The target is an ABM domain-containing protein. Its binding site is a mostly helical surface, joined by a short loop and bordered by a strand.

Target sequence: MTLKQPVTHLAFIRASSGRSAELGARLRDLLEPSLRTPGCLSFTVQRSQADADLWLLSGSWQDQQAMSGYFASPTLEVFGELVQAQVVSSLDLHTFD

The starting binder is an antibody Fv: VH: QVQLQESGPGLVKPSETLSLTCTVSGFPDILDSYHWVRQAPGKGLEWLGVIILRDLTHYNTPFTSRLTISVDTSKNQFSLKLSSVTAADTAVYYCARIQDNLRQHWGQGTLVTVSS VL: EIVLTQSPDFQSVTPKEKVTITCRASQSVSSYLHWYQQKPDQSPKLLIKHASTLVSGIPSRFSGSGSGTDFTLTINSLEAEDAATYYCQQTFTGPRTFGQGTKLEIK

Backbone model:
């Protein structure tokens, strides 16, 4: 398969107790670098209105290669750091085509 | 403690598919990335590709049509398949779990020879 | 794809001397440049991450510097055990790429 089809990811990220403001700041730091990444069509970071510990990170990419290249880049280092520092208690990632 | 071990046939015939598995002593974190790197005899390191989150793959450009990396969490394994091999694919193949801000864990490497 | 060019390809060195290895990227990789050591019949070992951060457990005689396109690995007082091949790697963008390697041997 070599078709160029837009793809989307949604990551539901839960902060550990007391760490939501810190998580939000770290996730928002990803916005500018992500939007400047080749193939990024959109990228957002939002907090749940009903649940202050729940965050939604979403992105749309021009094709599968652009999205997978993004996850192979330094972005995963940020998530790994946050998990190791116990800032994040859970991560639930979904991808769509 | 994460430990990695490559396994598979050491000899593969030209035009066939090279198939290797890497057994991980556990899958402790969904955010870890799992890589294949190879090294032809007397040559340097060549990054082949990565699988992230069980099913997101990214391959080095020369391999996008021939390489498949996959995960079997029930067996604590991730695998490499490289189709249509030639003598140029003769190399030591390494598997690795890599978190660039954290620890890296590498297998010992396994030599695969492509010969008639 | 980003090409990394190391210099020199090979160097024969005397213990206790300072050794400098360079890596030049074909385009900016910011600070996402890492250094590995590989001894014969062993898997690669990470020495320096993000251009200049020494990995825990690596001797302090190793250091790294640079950003953008020009990077340097320095061994300030070479020991016999440092005879190995050294590789730079970038992770700024996929595909991840390695330099061609620099082999150090003891005189």
């Amino acid at each position: 398969m070599t078709l160029k089809q837009p793809v989307t990811h949604l990551a539901f990220i839960r902060a550990s107790s007391g760490r939501s403001a810190e998580l939000g700041a770290r996730l928002r730091d990803l916005l500018e670098p992500s939007l400047r990444t080749p193939g990024c069509l959109s990228f957002t970071v939002q907090r749940s209105q009903a649940d202050a510990d729940l965050w939604l990170l979403s992105g749309s990419w021009q094709d599968q290669q652009a999205m997978s290249g993004y996850f192979a880049s330094p972005t995963l280092e940020v998530f790994g750091e946050l998990v190791q520092a116990q800032v994040v208690s859970s991560l639930d990632l979904h991808t769509f085509d | 403690q994460v430990q990695l071990q490559e396994s598979g046939p050491g000899l593969v015939k030209p035009s066939e598919t090279l198939s290797l598995t890497c057994t991980v002593s556990g899958f402790p974190d969904i955010l870890d990335s799992y890589h294949w790197v190879r090294q032809a005899p007397g040559k340097g390191l060549e990054w082949l590709g990565v699988i992230i989150l069980r099913d997101l793959t990214h391959y080095n450009t020369p391999f996008t049509s021939r390489l498949t990396i996959s995960v079997d969490t029930s067996k604590n394994q991730f695998s490499l398949k490289l189709s249509s091999v030639t003598a140029a694919d003769t190399a030591v193949y390494y598997c690795a779990r890599i978190q660039d801000n954290l620890r890296q864990h590498w297998g010992q490497g396994t030599l695969v020879t492509v010969s008639s | 794809e980003i090409v990394l060019t190391q210099s020199p390809d090979f160097q024969s060195v005397t213990p206790k001397e300072k050794v400098t290895i360079t890596c030049r990227a074909s385009q900016s990789v910011s600070s996402y440049l890492h250094w590995y050591q590989q001894k014969p019949d062993q898997s690669p070992k990470l020495l320096i991450k993000h251009a200049s951060t020494l990995v825990s457990g690596i001797p302090s005689r190793f250091s790294g510097s640079g950003s953008g396109t020009d990077f340097t690995l320095t061994i300030n007082s070479l020991e016999a055990e440092d005879a190995a091949t050294y590789y730079c790697q970038q992770t700024f963008t996929g595909p991840r790429t390695f330099g061609q390697g620099t082999k150090l041997e003891i005189k």

All structures and binding effects described here are computed predictions, and none has been measured. Numbering is sequential along each chain. Binder residues are marked heavy or light, and unmarked residues belong to the target.

Initially, heavy CDR-H2 lies against S68, F71, A72 and L93, and heavy L31 meets F79, V83 and L91. The light chain reaches A72, P74 and E77. Each variant is built on and compared with the current lead, the best design up to that point.

Heavy D100S replaces a CDR-H3 aspartate that grazes E77. Predicted binding is stronger, and the variant becomes the current lead. The serine sits against G80, heavy L102 gains contact with E77, and light R96 adds a hydrogen bond to S73. Removing a negative charge near E77 probably relieves repulsion.

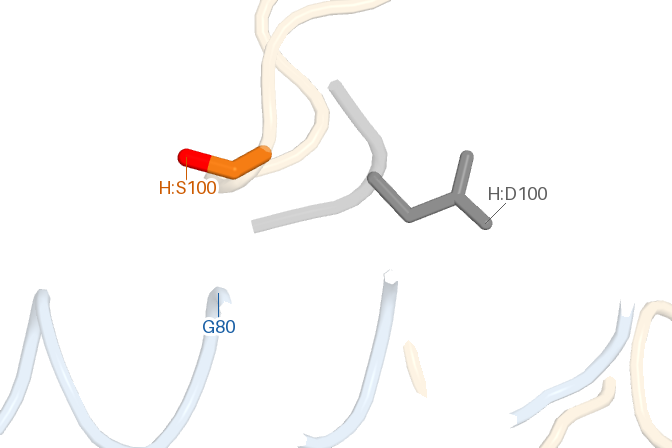
Heavy D100S beside G80, with the old side chain gray, the new one orange and the target blue. Dashes in these pictures mark polar contacts in a single prediction; the description keeps to bonds found in a majority of the models.

Light H50D changes a CDR-L2 histidine at the edge of E77 and E81. Predicted affinity is far lower. The variant cannot be placed reliably on the target, plausibly because the aspartate would face two glutamates.

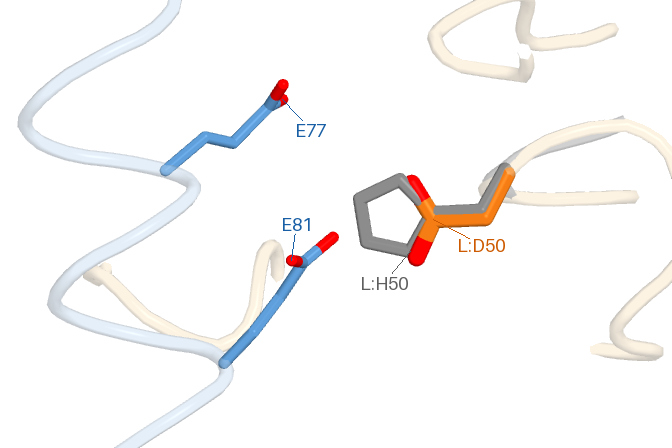
Light H50D near E77 and E81.

In CDR-L3, light T91L and light R96H replace a threonine that hydrogen-bonds to E77 and an arginine that bonds to S73 and the A72 backbone. Predicted binding is about the same, and neither is kept. The leucine only brushes A72, S73 and P74. The histidine rests on A72 and preserves the backbone bond, which may matter more than the bonds lost.

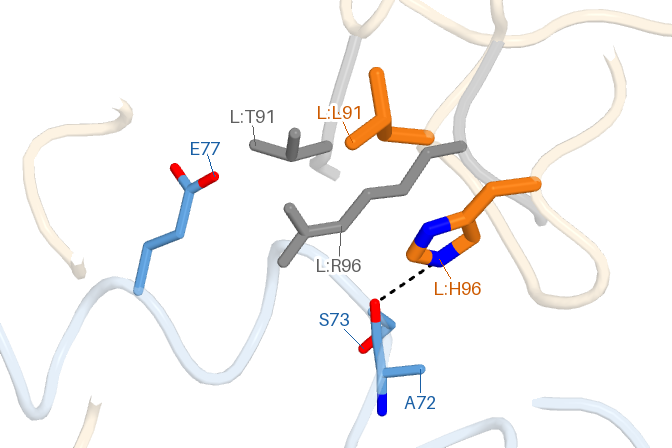
Light T91L and light R96H with A72, S73 and E77.

Light G94I adds a side chain where CDR-L3 skims G69 and S73. The mutation is expected to hurt. The isoleucine contacts G69 and A72, but hydrogen bonds from heavy H58 to Q65 and from light R96 to S73 disappear, suggesting that its bulk displaces neighbors.

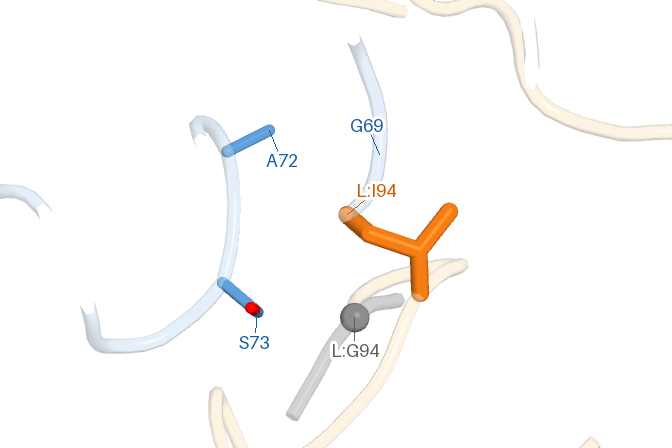
Light G94I with G69, A72 and S73.

Heavy S100L enlarges the serine lying against G80. This variant is predicted to bind worse. Its placement is uncertain, but the close approach to a helical glycine may leave little room for leucine.

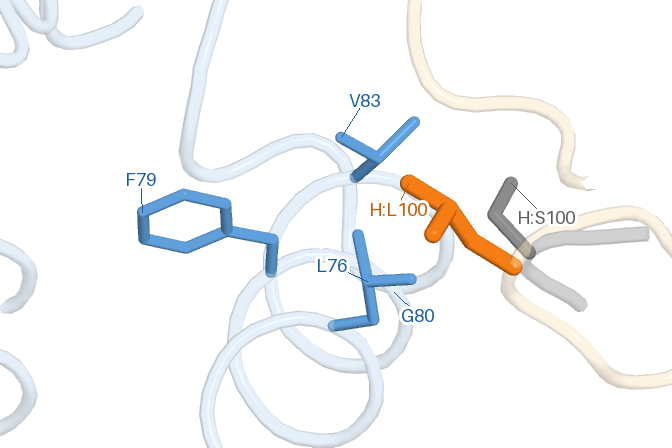
Heavy S100L with L76, F79, G80 and V83.

Heavy V50Y puts an aromatic ring in place of a CDR-H2 valine that just reaches A72. Predicted binding is far weaker. No dependable bound structure emerges, and crowding is a possible cause.

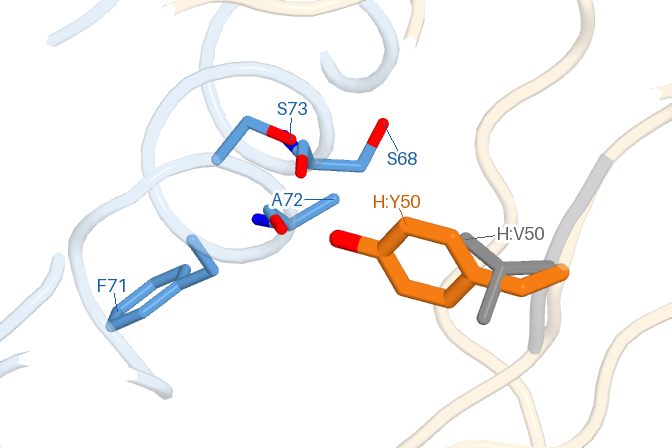
Heavy V50Y near S68, F71, A72 and S73.

Heavy L53D and light Y32H alter a leucine contacting L76 and L93 and a tyrosine contacting P74 and V78. Predicted affinity hardly moves, so the current lead stands. The aspartate only grazes L93, while the histidine retains P74. Heavy I30 gains contact with L91 but other contacts are lost, and the structure does not readily explain the tolerance.

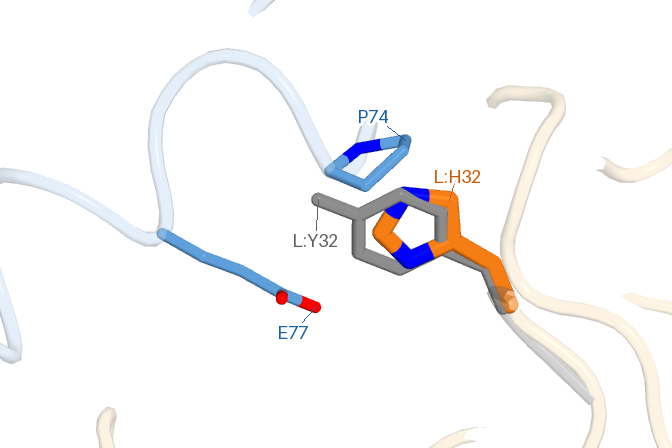
Light Y32H with P74 and E77.

Heavy L56R and light R96N change a leucine resting on F71 and the arginine bonded to A72 and S73. Together they are predicted to destabilize the complex greatly, leaving no well-defined binding mode. A charge beside F71 or the shorter reach of asparagine could be responsible, but their effects cannot be separated.

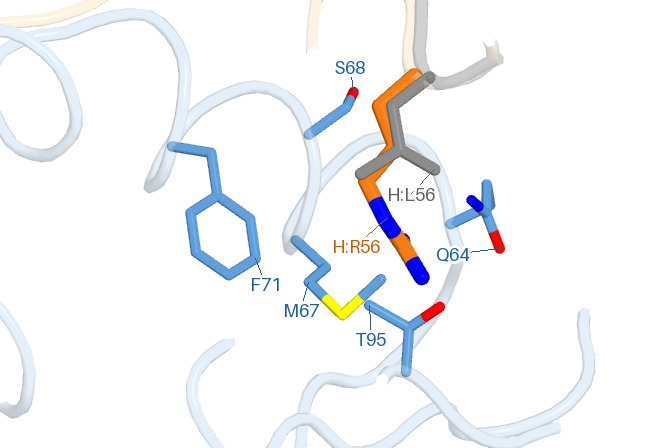
Heavy L56R near S68, F71 and T95.

Heavy I52A shortens a side chain nestled against F71, A72 and L76. The variant is predicted to bind far worse. Its geometry is unresolved, but alanine presumably cannot cover this hydrophobic patch.

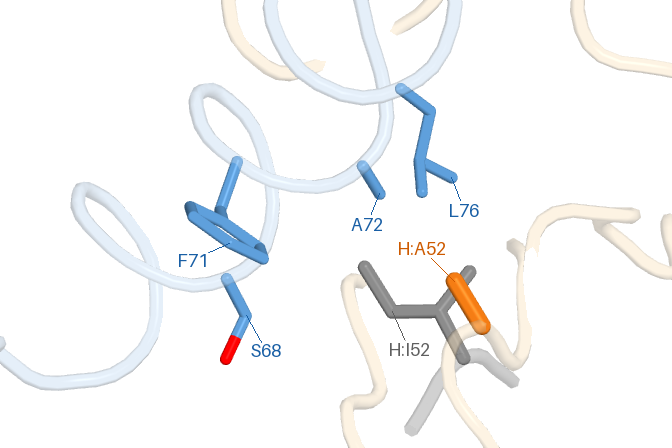
Heavy I52A with S68, F71, A72 and L76.

Light G94K introduces lysine at the glycine near G69 and S73. Predicted affinity is much lower, and the binder has no reliable orientation. Along with the isoleucine variant, this suggests that the loop needs the small size or backbone freedom of glycine.

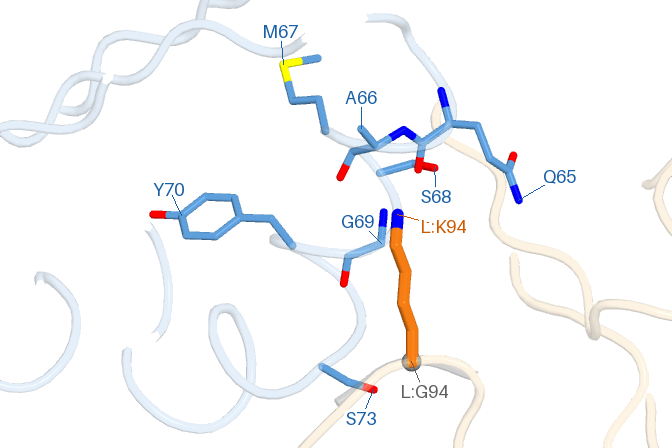
Light G94K near Q65, G69 and S73.

Heavy L56I exchanges the leucine on F71 for its isomer. The mutation is expected to help, and it joins the current lead. Isoleucine contacts both S68 and F71, perhaps because branching nearer the backbone suits this helix. The contacts explain the gain only partly, since heavy I52 loses A72 and the hydrogen bonds to Q65 and S73 lapse.

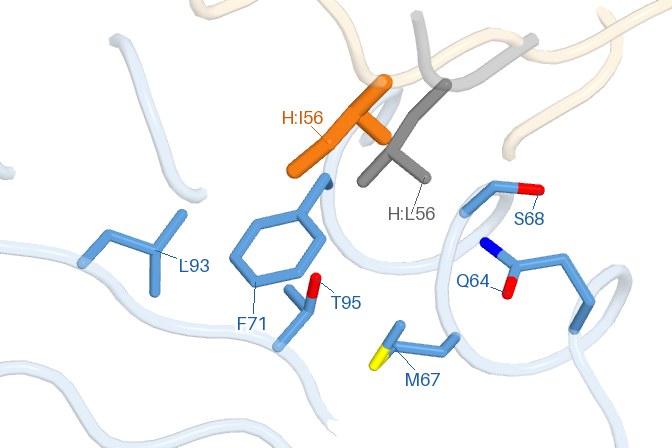
Heavy L56I with S68, F71, L93 and T95.

Heavy Q99E and light P95H change CDR-H3 and CDR-L3 residues that have no consistent target contact. The pair is predicted to stabilize the complex, and both are carried forward. The glutamate still makes no lasting contact, the histidine brushes Q65, and heavy I52 regains A72. An indirect effect on loop shape is plausible, though neither mutation can be credited alone.

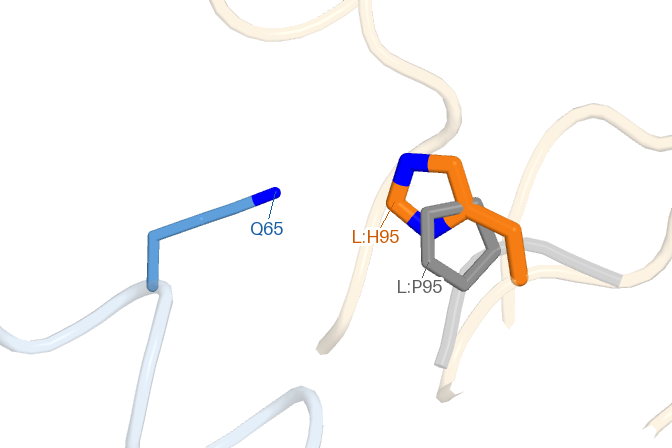
Light P95H beside Q65.

Heavy V50Y, applied to the updated lead, again replaces the valine at the edge of A72. Predicted binding is far weaker. The tyrosine contacts A72 and hydrogen-bonds to the S68 backbone, but the binder shifts: heavy I52 loses L76, heavy H58 loses A72 and heavy L102 loses E77. The ring appears to make its own contacts at the expense of the wider fit.

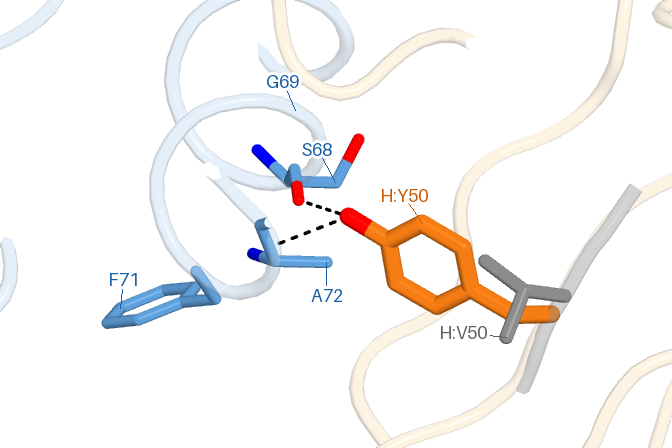
Heavy V50Y with S68, G69, F71 and A72.

Heavy I56L reverts the isoleucine on S68 and F71, while heavy N101L replaces an asparagine with no stable contact in the current lead. Predicted binding is essentially unchanged, and the pair is not adopted. Heavy L56 contacts F71 and T95, and heavy L101 reaches G80, E81 and Q84. The added CDR-H3 contacts may offset the loss of isoleucine.

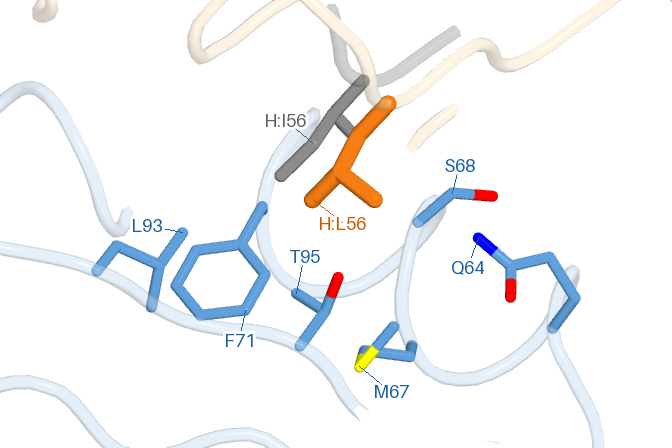
Heavy I56L with S68, F71, L93 and T95.

Heavy L31M and heavy S100R replace the CDR-H1 leucine on F79 and V83 and the serine now skimming L76, E77 and G80. The combination is expected to hurt badly. Both new side chains settle against G80, the contacts with F79 and V83 go, and heavy L102 leaves E77. A new bond from the heavy Y59 backbone to Q65 does not compensate. Lost hydrophobic packing and crowding near G80 may both contribute.

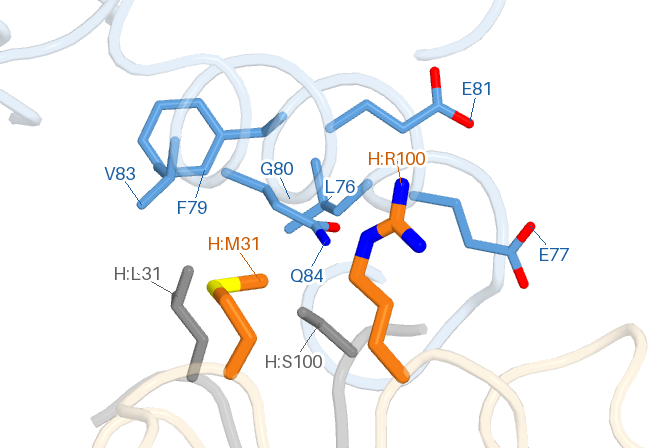
Heavy L31M and heavy S100R with E77, F79, G80 and V83.

Light F92Y adds a hydroxyl to a ring in glancing contact with S73 and P74. Predicted affinity stays about level, and phenylalanine is retained. Tyrosine makes the same marginal contacts, so its hydroxyl seems to add little.

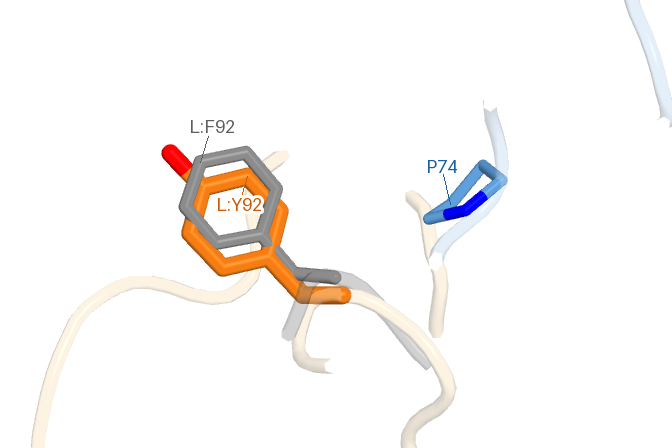
Light F92Y beside P74.

Heavy V50E substitutes glutamate for the valine bordering A72. The mutation is predicted to destabilize the complex severely, and the bound arrangement is uncertain. A charge is probably costly to bury here. Taken with the tyrosine variants, this suggests that the position suits a compact nonpolar side chain.

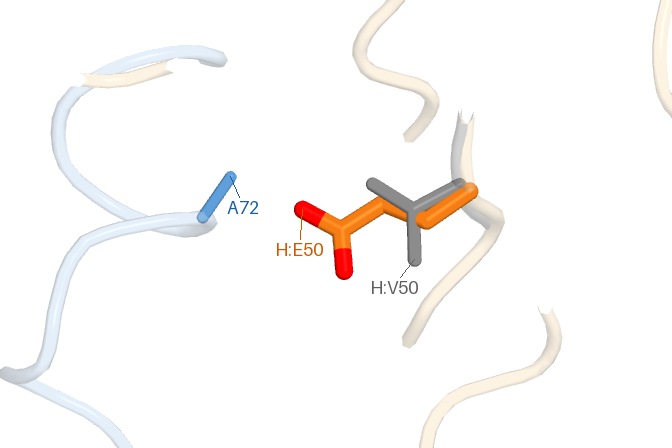
Heavy V50E near A72.

Heavy L53W enlarges the leucine lying against F71, L76 and L93. The variant is predicted to bind about as well as the current lead and does not replace it. Tryptophan contacts F71, L91 and L93, and heavy L31 gains L91, while heavy I52 loses L76 and heavy L102 loses E77. Gains on the strand may balance losses on the helix.

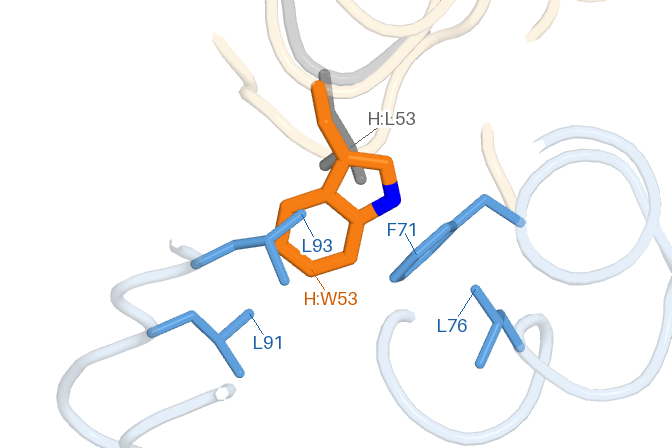
Heavy L53W with F71, L76, L91 and L93.

The best design overall carries heavy D100S, heavy L56I, heavy Q99E and light P95H. Its predicted binding is far stronger than that of the starting Fv, and its interface is modelled with confidence.

Final sequence: VH: QVQLQESGPGLVKPSETLSLTCTVSGFPDILDSYHWVRQAPGKGLEWLGVIILRDITHYNTPFTSRLTISVDTSKNQFSLKLSSVTAADTAVYYCARIESNLRQHWGQGTLVTVSS VL: EIVLTQSPDFQSVTPKEKVTITCRASQSVSSYLHWYQQKPDQSPKLLIKHASTLVSGIPSRFSGSGSGTDFTLTINSLEAEDAATYYCQQTFTGHRTFGQGTKLEIK

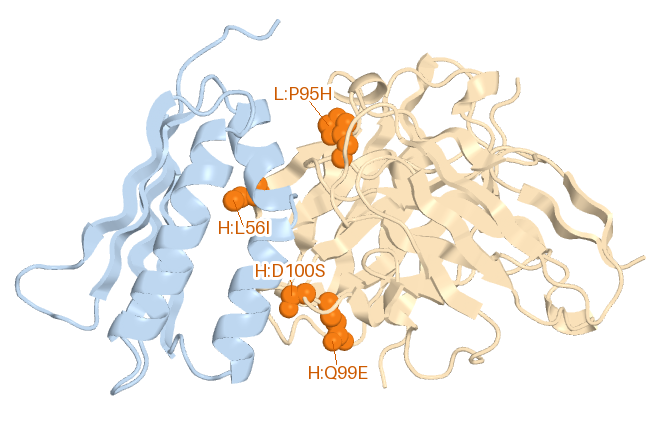
The final complex, with the target pale blue, the binder pale orange and the side chains that differ from the start as orange spheres.

The predictions favor a hydrophobic CDR-H2 covering F71, A72, L76 and L93. Heavy I52 appears to need its bulk, and isoleucine is preferred to leucine at heavy 56, while heavy 53 is more permissive. Heavy L31 extends the nonpolar contact to F79 and V83, heavy L102 rests against E77, and light Y32 meets P74. Hydrogen bonds surround this core, from heavy H58 and the heavy T57 backbone to S68, from light R96 to the A72 backbone, and from light H50 to E77.

Where the chains approach closely, the predictions favor small residues: serine at heavy 100, valine at heavy 50 and glycine at light 94. They argue against bulky or charged replacements at these positions, even those that add contacts of their own, and against aspartate facing E77 from light 50 or heavy 100.